The target is a carbohydrate binding domain-containing protein from Actinomadura.

Target sequence: MTLAVLVAAGTVSGTGAAAMADQAPSEMLSNGTFDTGSNPWYGNDADISVTDGELEASVPSGGFGELPGGVVNPWDRSVVYPGLSFTGYQLYKLSFDARATRDVTIDASVYTYEGLYIPYWEHPIELGTSTRHFEVPVAVYATASDRRLGFQLGTDGPSYRMYLDNVSLTPVQDD

Starting minibinder sequence: MKSFEELLQMIINGEDLSEEEKEQLISYISQAEYNKKLVEALGKNSGEFSDKQKAHIQKQMRKVARLPMKLFLQ

The two are predicted to dock like this:
């Protein structure tokens, strides 16, 4: 008999028993709290660092878009978690804490980049200068691996910093 | 009712997909083999497209990626 010892002494007994019953709260992201640095998160054309357990992204003004008038695509600057697998028709919950040094709208997305930015799910996120908690349903229709979770930070406005913490992506149970 | 190839050709030719056509595209690319074909045709082979075609492809795919969640009630 294999016993997952879920009942521990002290106040974690409910969590221990619930951990046996909830052995599948399948957190898809490692290091969403940034307690061990930034890996496996990376920046595309936005420098990232971790200070006091938050990820900071420094986002230059403008982008690499070649369109007339200097139009910036949101995905020209990003913070990315790579290598995710999704099951089609499964609902997921993305949650995170974030702020920026100015009011800015960014996008959260599940996507691939193979010659072009190809999103499978995309949702605008309105950031202000005080940290807010966000919870967003993620509806991904394709069963696939090697997907990215991205925060697409590119704007036409001035440079700014974005701060991110407590990022979690989990399948939603139907109840 | 349009085939997967017809839907891709519409996107490449600069046409906008209807709500029904976006739902048909989703029903195809929910299957891994069609999703691979989409990524190859629109992404990996995108060097064959003009900047205007690339912008239109991304516009249509963003519209699909932003569809309401009602498509998951099946």
């Amino acid at each position: 008999m294999t016993l997952a010892v879920l009942v521990a002494a002290g106040t974690v007994s409910g969590t221990g028993a619930a951990a046996m019953a909830d052995q599948a709260p399948s957190e898809m992201l490692s290091n969403g709290t940034f307690d061990t640095g930034s890996n496996p998160w990376y920046g595309n054309d936005a420098d990232i660092s971790v200070t006091d357990g938050e990820l900071e992204a420094s986002v230059p003004s403008g982008g690499f878009g070649e369109l007339p008038g200097g139009v910036v695509n949101p995905w020209d600057r990003s913070v990315v978690y790579p290598g995710l697998s999704f099951t089609g028709y499964q609902l997921y919950k993305l949650s995170f804490d974030a702020r920026a040094t100015r009011d800015v709208t960014i996008d959260a997305s599940v996507y691939t980049y193979e010659g072009l930015y190809i999103p499978y799910w995309e949702h605008p996120i309105e950031l202000g200068t005080s940290t807010r908690h966000f919870e967003v349903p993620v509806a991904v229709y394709a069963t696939a691996s090697d997907r990215r979770l991205g925060f697409q930070l590119g704007t036409d406005g001035p440079s700014y910093r974005m701060y991110l913490d407590n990022v979690s992506l989990t399948p939603v149970q139907d109840d | 009712m349009k085939s997967f190839e017809e839907l891709l050709q519409m996107i490449i030719n600069g046409e906008d997909l209807s709500e029904e056509e976006k739902e048909q595209l989703i029903s195809y690319i929910s299957q891994a083999e069609y999703n691979k074909k989409l990524v190859e045709a629109l992404g990996k082979n995108s060097g064959e497209f003009s900047d205007k075609q690339k912008a239109h492809i991304q516009k249509q795919m963003r519209k699909v990626a932003r569809l309401p969640m009602k498509l998951f009630l099946q």

All structures here, and the effect of every swap, come from computer predictions rather than measurements.

What happens when the binder gets K to L at position 22 and L to F at position 38? K22, in helix 2, has no steady target contact, and L38, in helix 3, grazes target I118.

Result: Predicted affinity is higher, and this mutant becomes the working design. L22 stays off the target and F38 only brushes its Y141. Binder V39, A55 and Q58 gain packing on target I118, P68 and Y117, respectively, while binder I26 leaves Y141. The helices may settle differently, but neither swap can be credited alone.

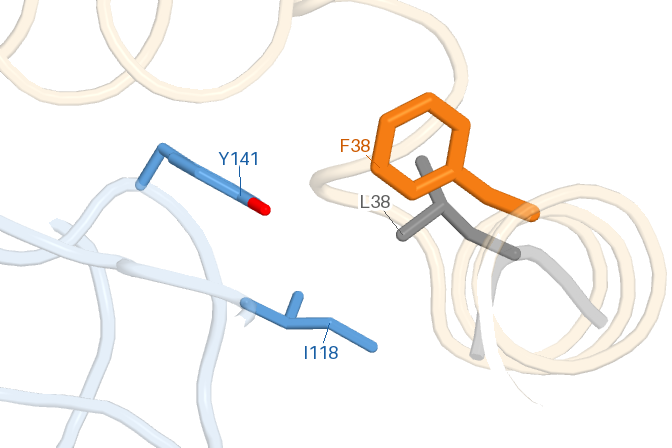
L to F at position 38 near target I118 and Y141, with the old side chain gray, the new one orange and target residues blue. Throughout, dashed lines are the polar contacts of just the one model drawn; the text counts only contacts that most of the models share.

What about K to F at position 54 with F to L at position 72? Both lie in helix 4, K54 against target L116 and F72 against target Y89 and A139.

Result: The mutant underperforms badly in silico. F54 still meets L116, but L72 hardly reaches its partners, and binder K44 loses a backbone hydrogen bond to target E114. Leucine may be too short here, though either swap could be responsible.

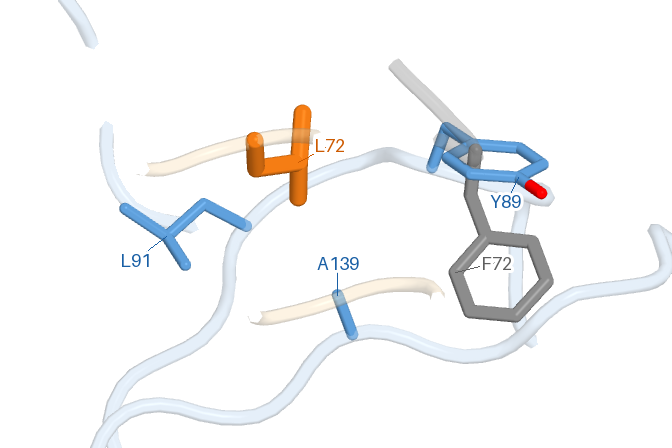
F to L at position 72 near target Y89, L91 and A139, with the old binder overlaid on the new pose.

How does N to L at position 35 fare? This helix 3 asparagine packs against target Y120 and hydrogen bonds to it.

Result: Predicted affinity is lower. Leucine keeps the packing but cannot make that hydrogen bond, and the backbone bond from binder K44 to target E114 also goes. The site seems to need a polar group.

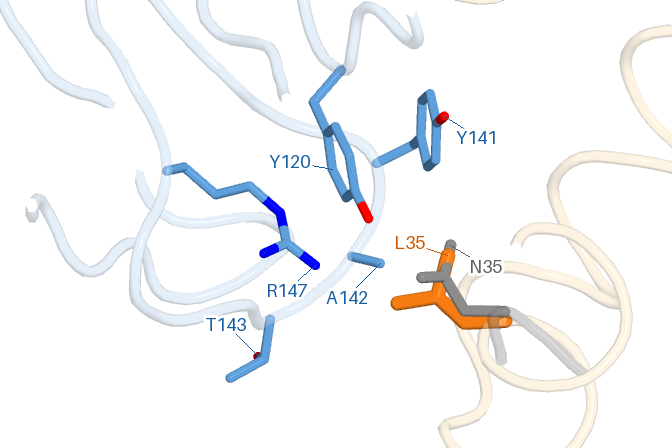
N to L at position 35, beside target Y120, Y141 and A142.

And N to F at position 35, with A to V at position 55? N35 bonds to target Y120, while A55, in helix 4, rests on target L67 and P68.

Result: Predicted affinity is far lower. F35 touches target Y120, Y141 and A142 without the hydrogen bond, and V55 only skims target P68. Losing the polar group probably hurts again, although the bulkier valine may contribute.

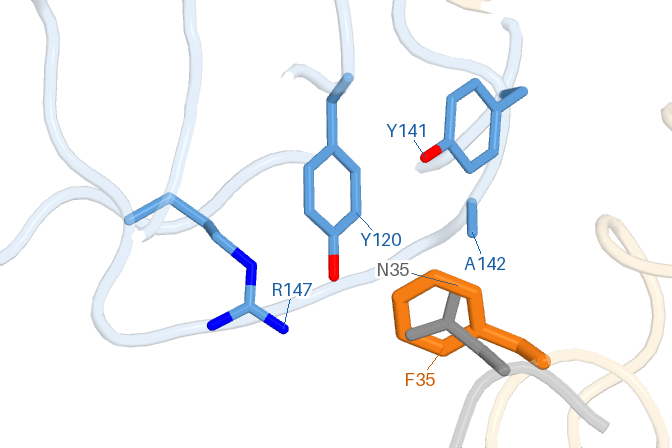
N to F at position 35, among target Y120, Y141, A142 and R147.

What does P to F at position 68 do? This proline in the binder's helix 4 has no lasting target contact.

Result: The mutant outperforms the working design in silico and replaces it. F68 lies against target Y89, A139, V140 and Y141, and binder F72 adds target L91, though binder A55 loses its contacts. The ring probably helps by covering a hydrophobic patch, and removing proline may also steady the helix.

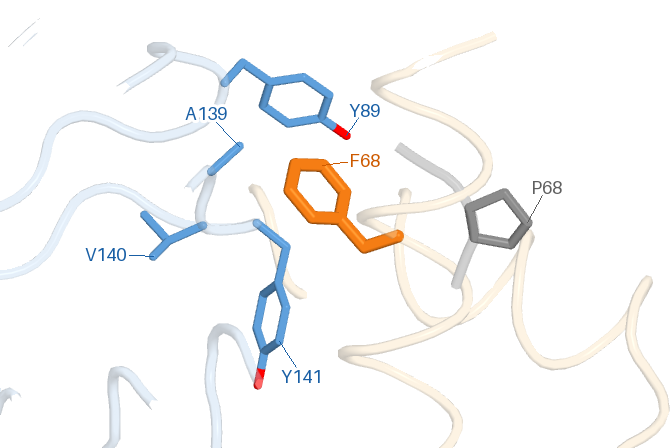
P to F at position 68 by target Y89, A139, V140 and Y141, with the old binder overlaid on the new pose.

Does A to P at position 32 matter? The alanine, in helix 3, has no regular target partner.

Result: Predicted affinity is about the same, so alanine stays. Proline makes no steady contact either, and may be tolerated because it sits early in the helix.

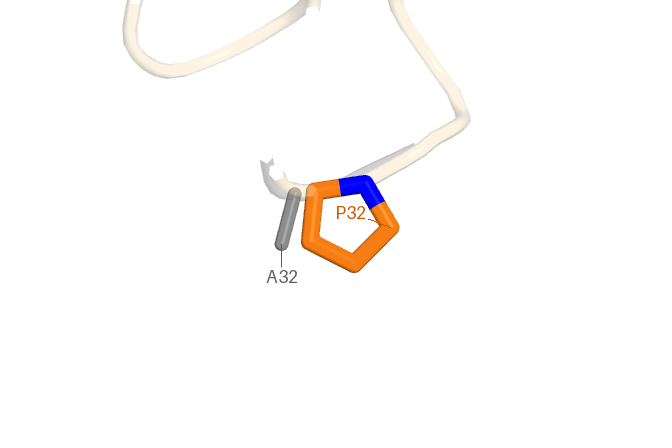
A to P at position 32, with no target residue nearby.

What comes of Q to D at position 58 and R to M at position 62, both in helix 4? Q58 touches target W75 and L116 and hydrogen bonds to the Y117 backbone. R62 rests on target W75 and E122 and forms salt bridges with D107 and E122.

Result: In silico, the pair underperforms by a wide margin. D58 retains only W75, while M62 keeps the packing without the salt bridges. Removing a positive charge and adding a negative one near acidic residues is probably costly, as is the lost hydrogen bond.

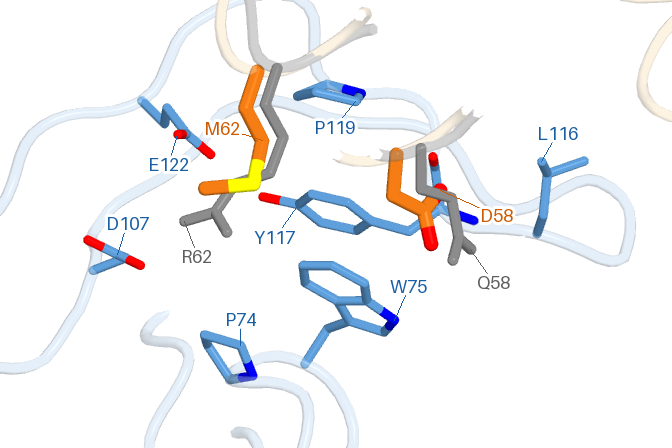
Q to D at position 58 and R to M at position 62, with target W75, D107, Y117 and E122.

How about D to A at position 51 plus F to H at position 68? In helix 4, D51 touches target P68, and the binder's F68 covers target Y89 and A139 through Y141.

Result: There is little predicted change, and neither swap is kept. A51 loses its contact, H68 holds all its partners except Y89, and binder K54 gains a hydrogen bond to the target G115 backbone. A more polar ring may serve much the same purpose.

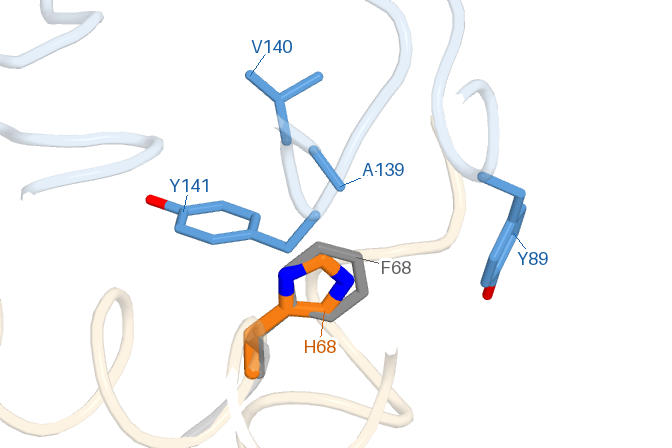
F to H at position 68, facing target Y89, A139, V140 and Y141.

What follows from S to W at position 30 and V to Y at position 64? S30, in helix 2, meets target Y89, and V64, in helix 4, meets target Y141.

Result: Predicted affinity is much lower. Both rings keep the same partners, so the contacts do not explain the drop. Crowding is one possibility.

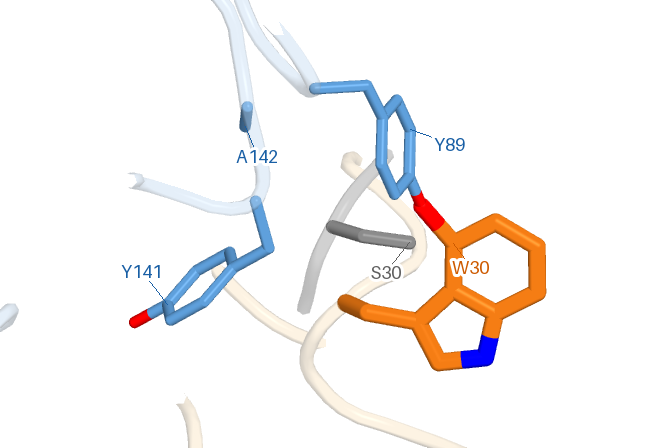
S to W at position 30, near target Y89, Y141 and A142.

What is the effect of S to T at position 18? This loop serine makes no steady target contact.

Result: The mutant is level with the working design in silico and is set aside. Threonine also stays off the target, which probably leaves its extra methyl group little to do.

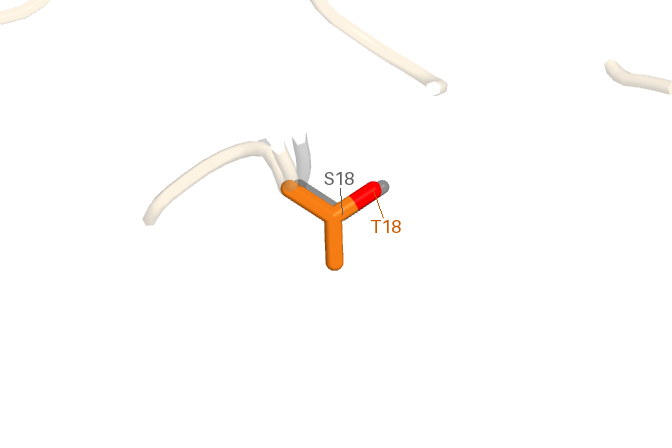
S to T at position 18, with no target residue in range.

What if S to T at position 18 comes with L to F at position 25? Like S18, L25 in helix 2 lacks a stable target partner.

Result: Predicted affinity is higher, and both swaps enter the working design. Neither new residue engages the target, but binder F38 now packs against target I118, and binder K54 bonds to the target G115 backbone. Since T18 alone changed little, F25 is the likelier cause, perhaps through packing within the binder.

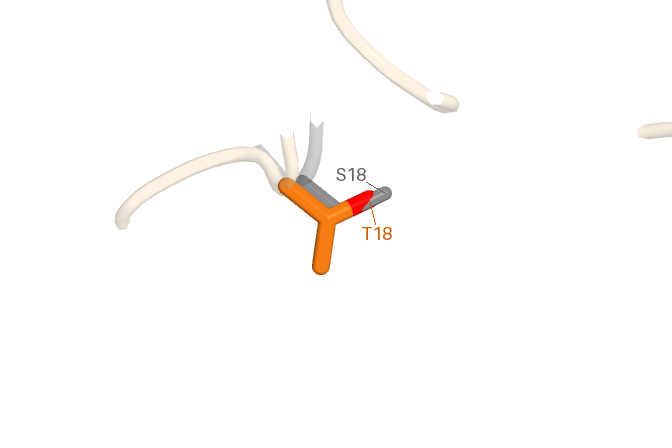
S to T at position 18 in the double mutant, with no target residue nearby.

How do M to K at position 10 and M to L at position 69 play out? M10, in helix 1, is off the interface, whereas M69, in helix 4, touches target W121, P137, V138 and A139.

Result: Predicted affinity hardly moves, and both methionines remain. K10 finds no partner and L69 keeps only W121. Binder L73 picks up target P137, which may compensate.

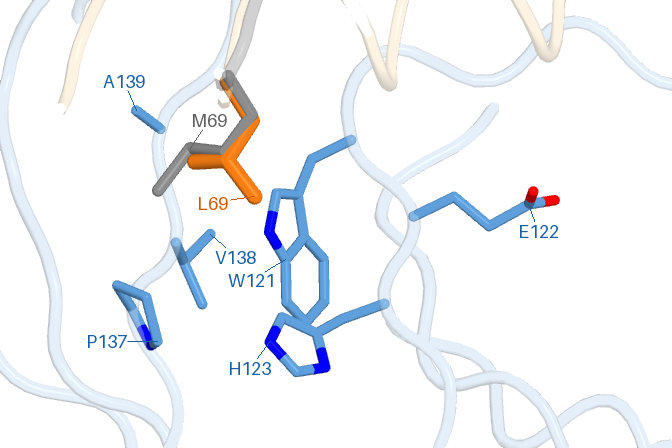
M to L at position 69, beside target W121, P137, V138 and A139.

And M to I at position 61 with F to M at position 72? Along helix 4, M61 sits on target P119, and F72 on target Y89, L91 and A139.

Result: The outcome is a near tie in silico, leaving the working design as it is. I61 adds target I118, and M72 keeps all three partners. Flexible methionine may have the reach that leucine lacked.

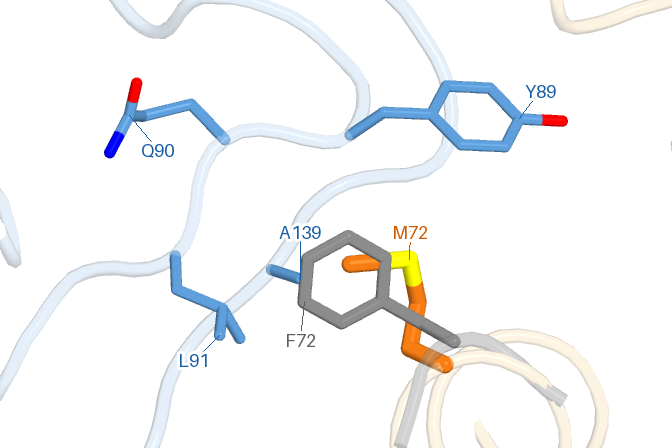
F to M at position 72, next to target Y89, L91 and A139.

What does M to F at position 69 bring? The methionine spans target W121 and P137 through A139.

Result: Predicted affinity is essentially unchanged, and the swap is dropped. The ring meets the same four residues, suggesting that this patch accepts several hydrophobic shapes.

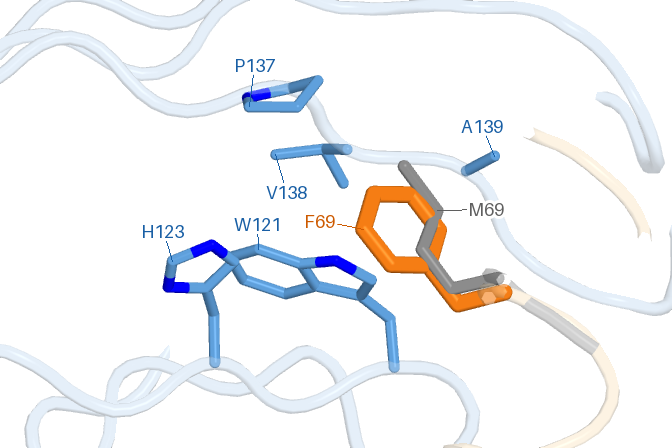
M to F at position 69, with target W121, P137, V138 and A139.

What about I to F at position 29 and R to L at position 62? I29, in helix 2, touches target Y141, while R62 lies on target W75 and pairs with D107 and E122.

Result: This mutant underperforms in silico. F29 adds target A142 and L62 adds target P119, but both salt bridges vanish. As with methionine at 62, the missing charge is a plausible cause, though neither replacement was tested alone.

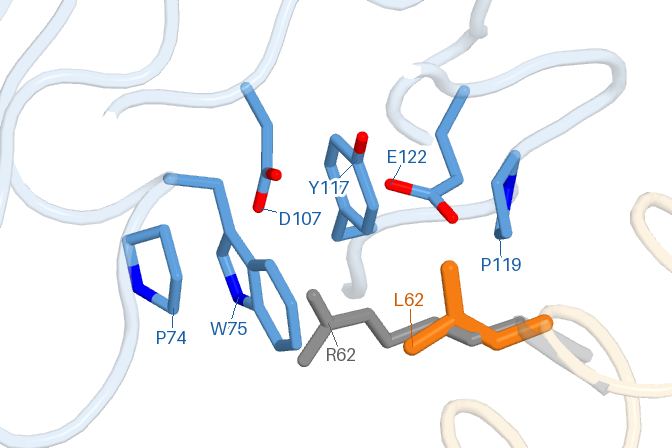
R to L at position 62, among target W75, D107, P119 and E122.

How does K to R at position 54 compare? The lysine now hydrogen bonds to the backbone of target G115.

Result: Predicted affinity holds steady, so lysine stays. Arginine makes the same bond, and either donor appears adequate.

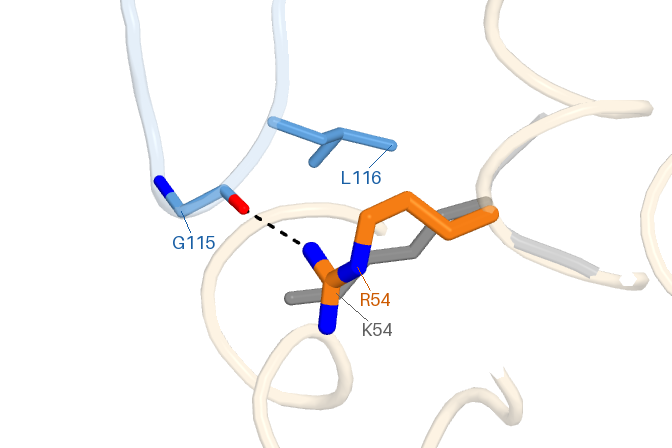
K to R at position 54, near target G115 and L116.

Which design comes out best overall? It is the working design carrying T18, L22, F25, F38 and F68. It far outperforms the start in silico, and its interface is predicted with confidence.

Final sequence: MKSFEELLQMIINGEDLTEEELEQFISYISQAEYNKKFVEALGKNSGEFSDKQKAHIQKQMRKVARLFMKLFLQ

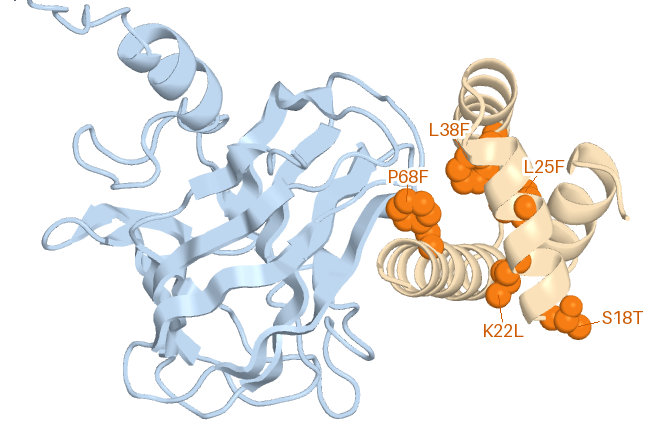
The final complex, with the target pale blue, the binder pale orange and side chains that differ from the start as orange spheres.

What does this target want from a binder? The predictions favor a hydrophobic face on helix 4: a ring at 68 over target Y89 and A139 through Y141, methionine or another sizeable nonpolar residue at 69 by target W121, and phenylalanine or methionine at 72. Away from the interface, phenylalanine at binder position 25 seems to help indirectly.

They also favor keeping the binder's polar anchors: N35 for target Y120, Q58 for the target Y117 backbone, R62 for target D107 and E122, and lysine or arginine at 54 for the target G115 backbone. They argue against trading these for hydrophobic or acidic side chains and, less certainly because the swaps were paired, against leucine at 72 or large rings at both 30 and 64.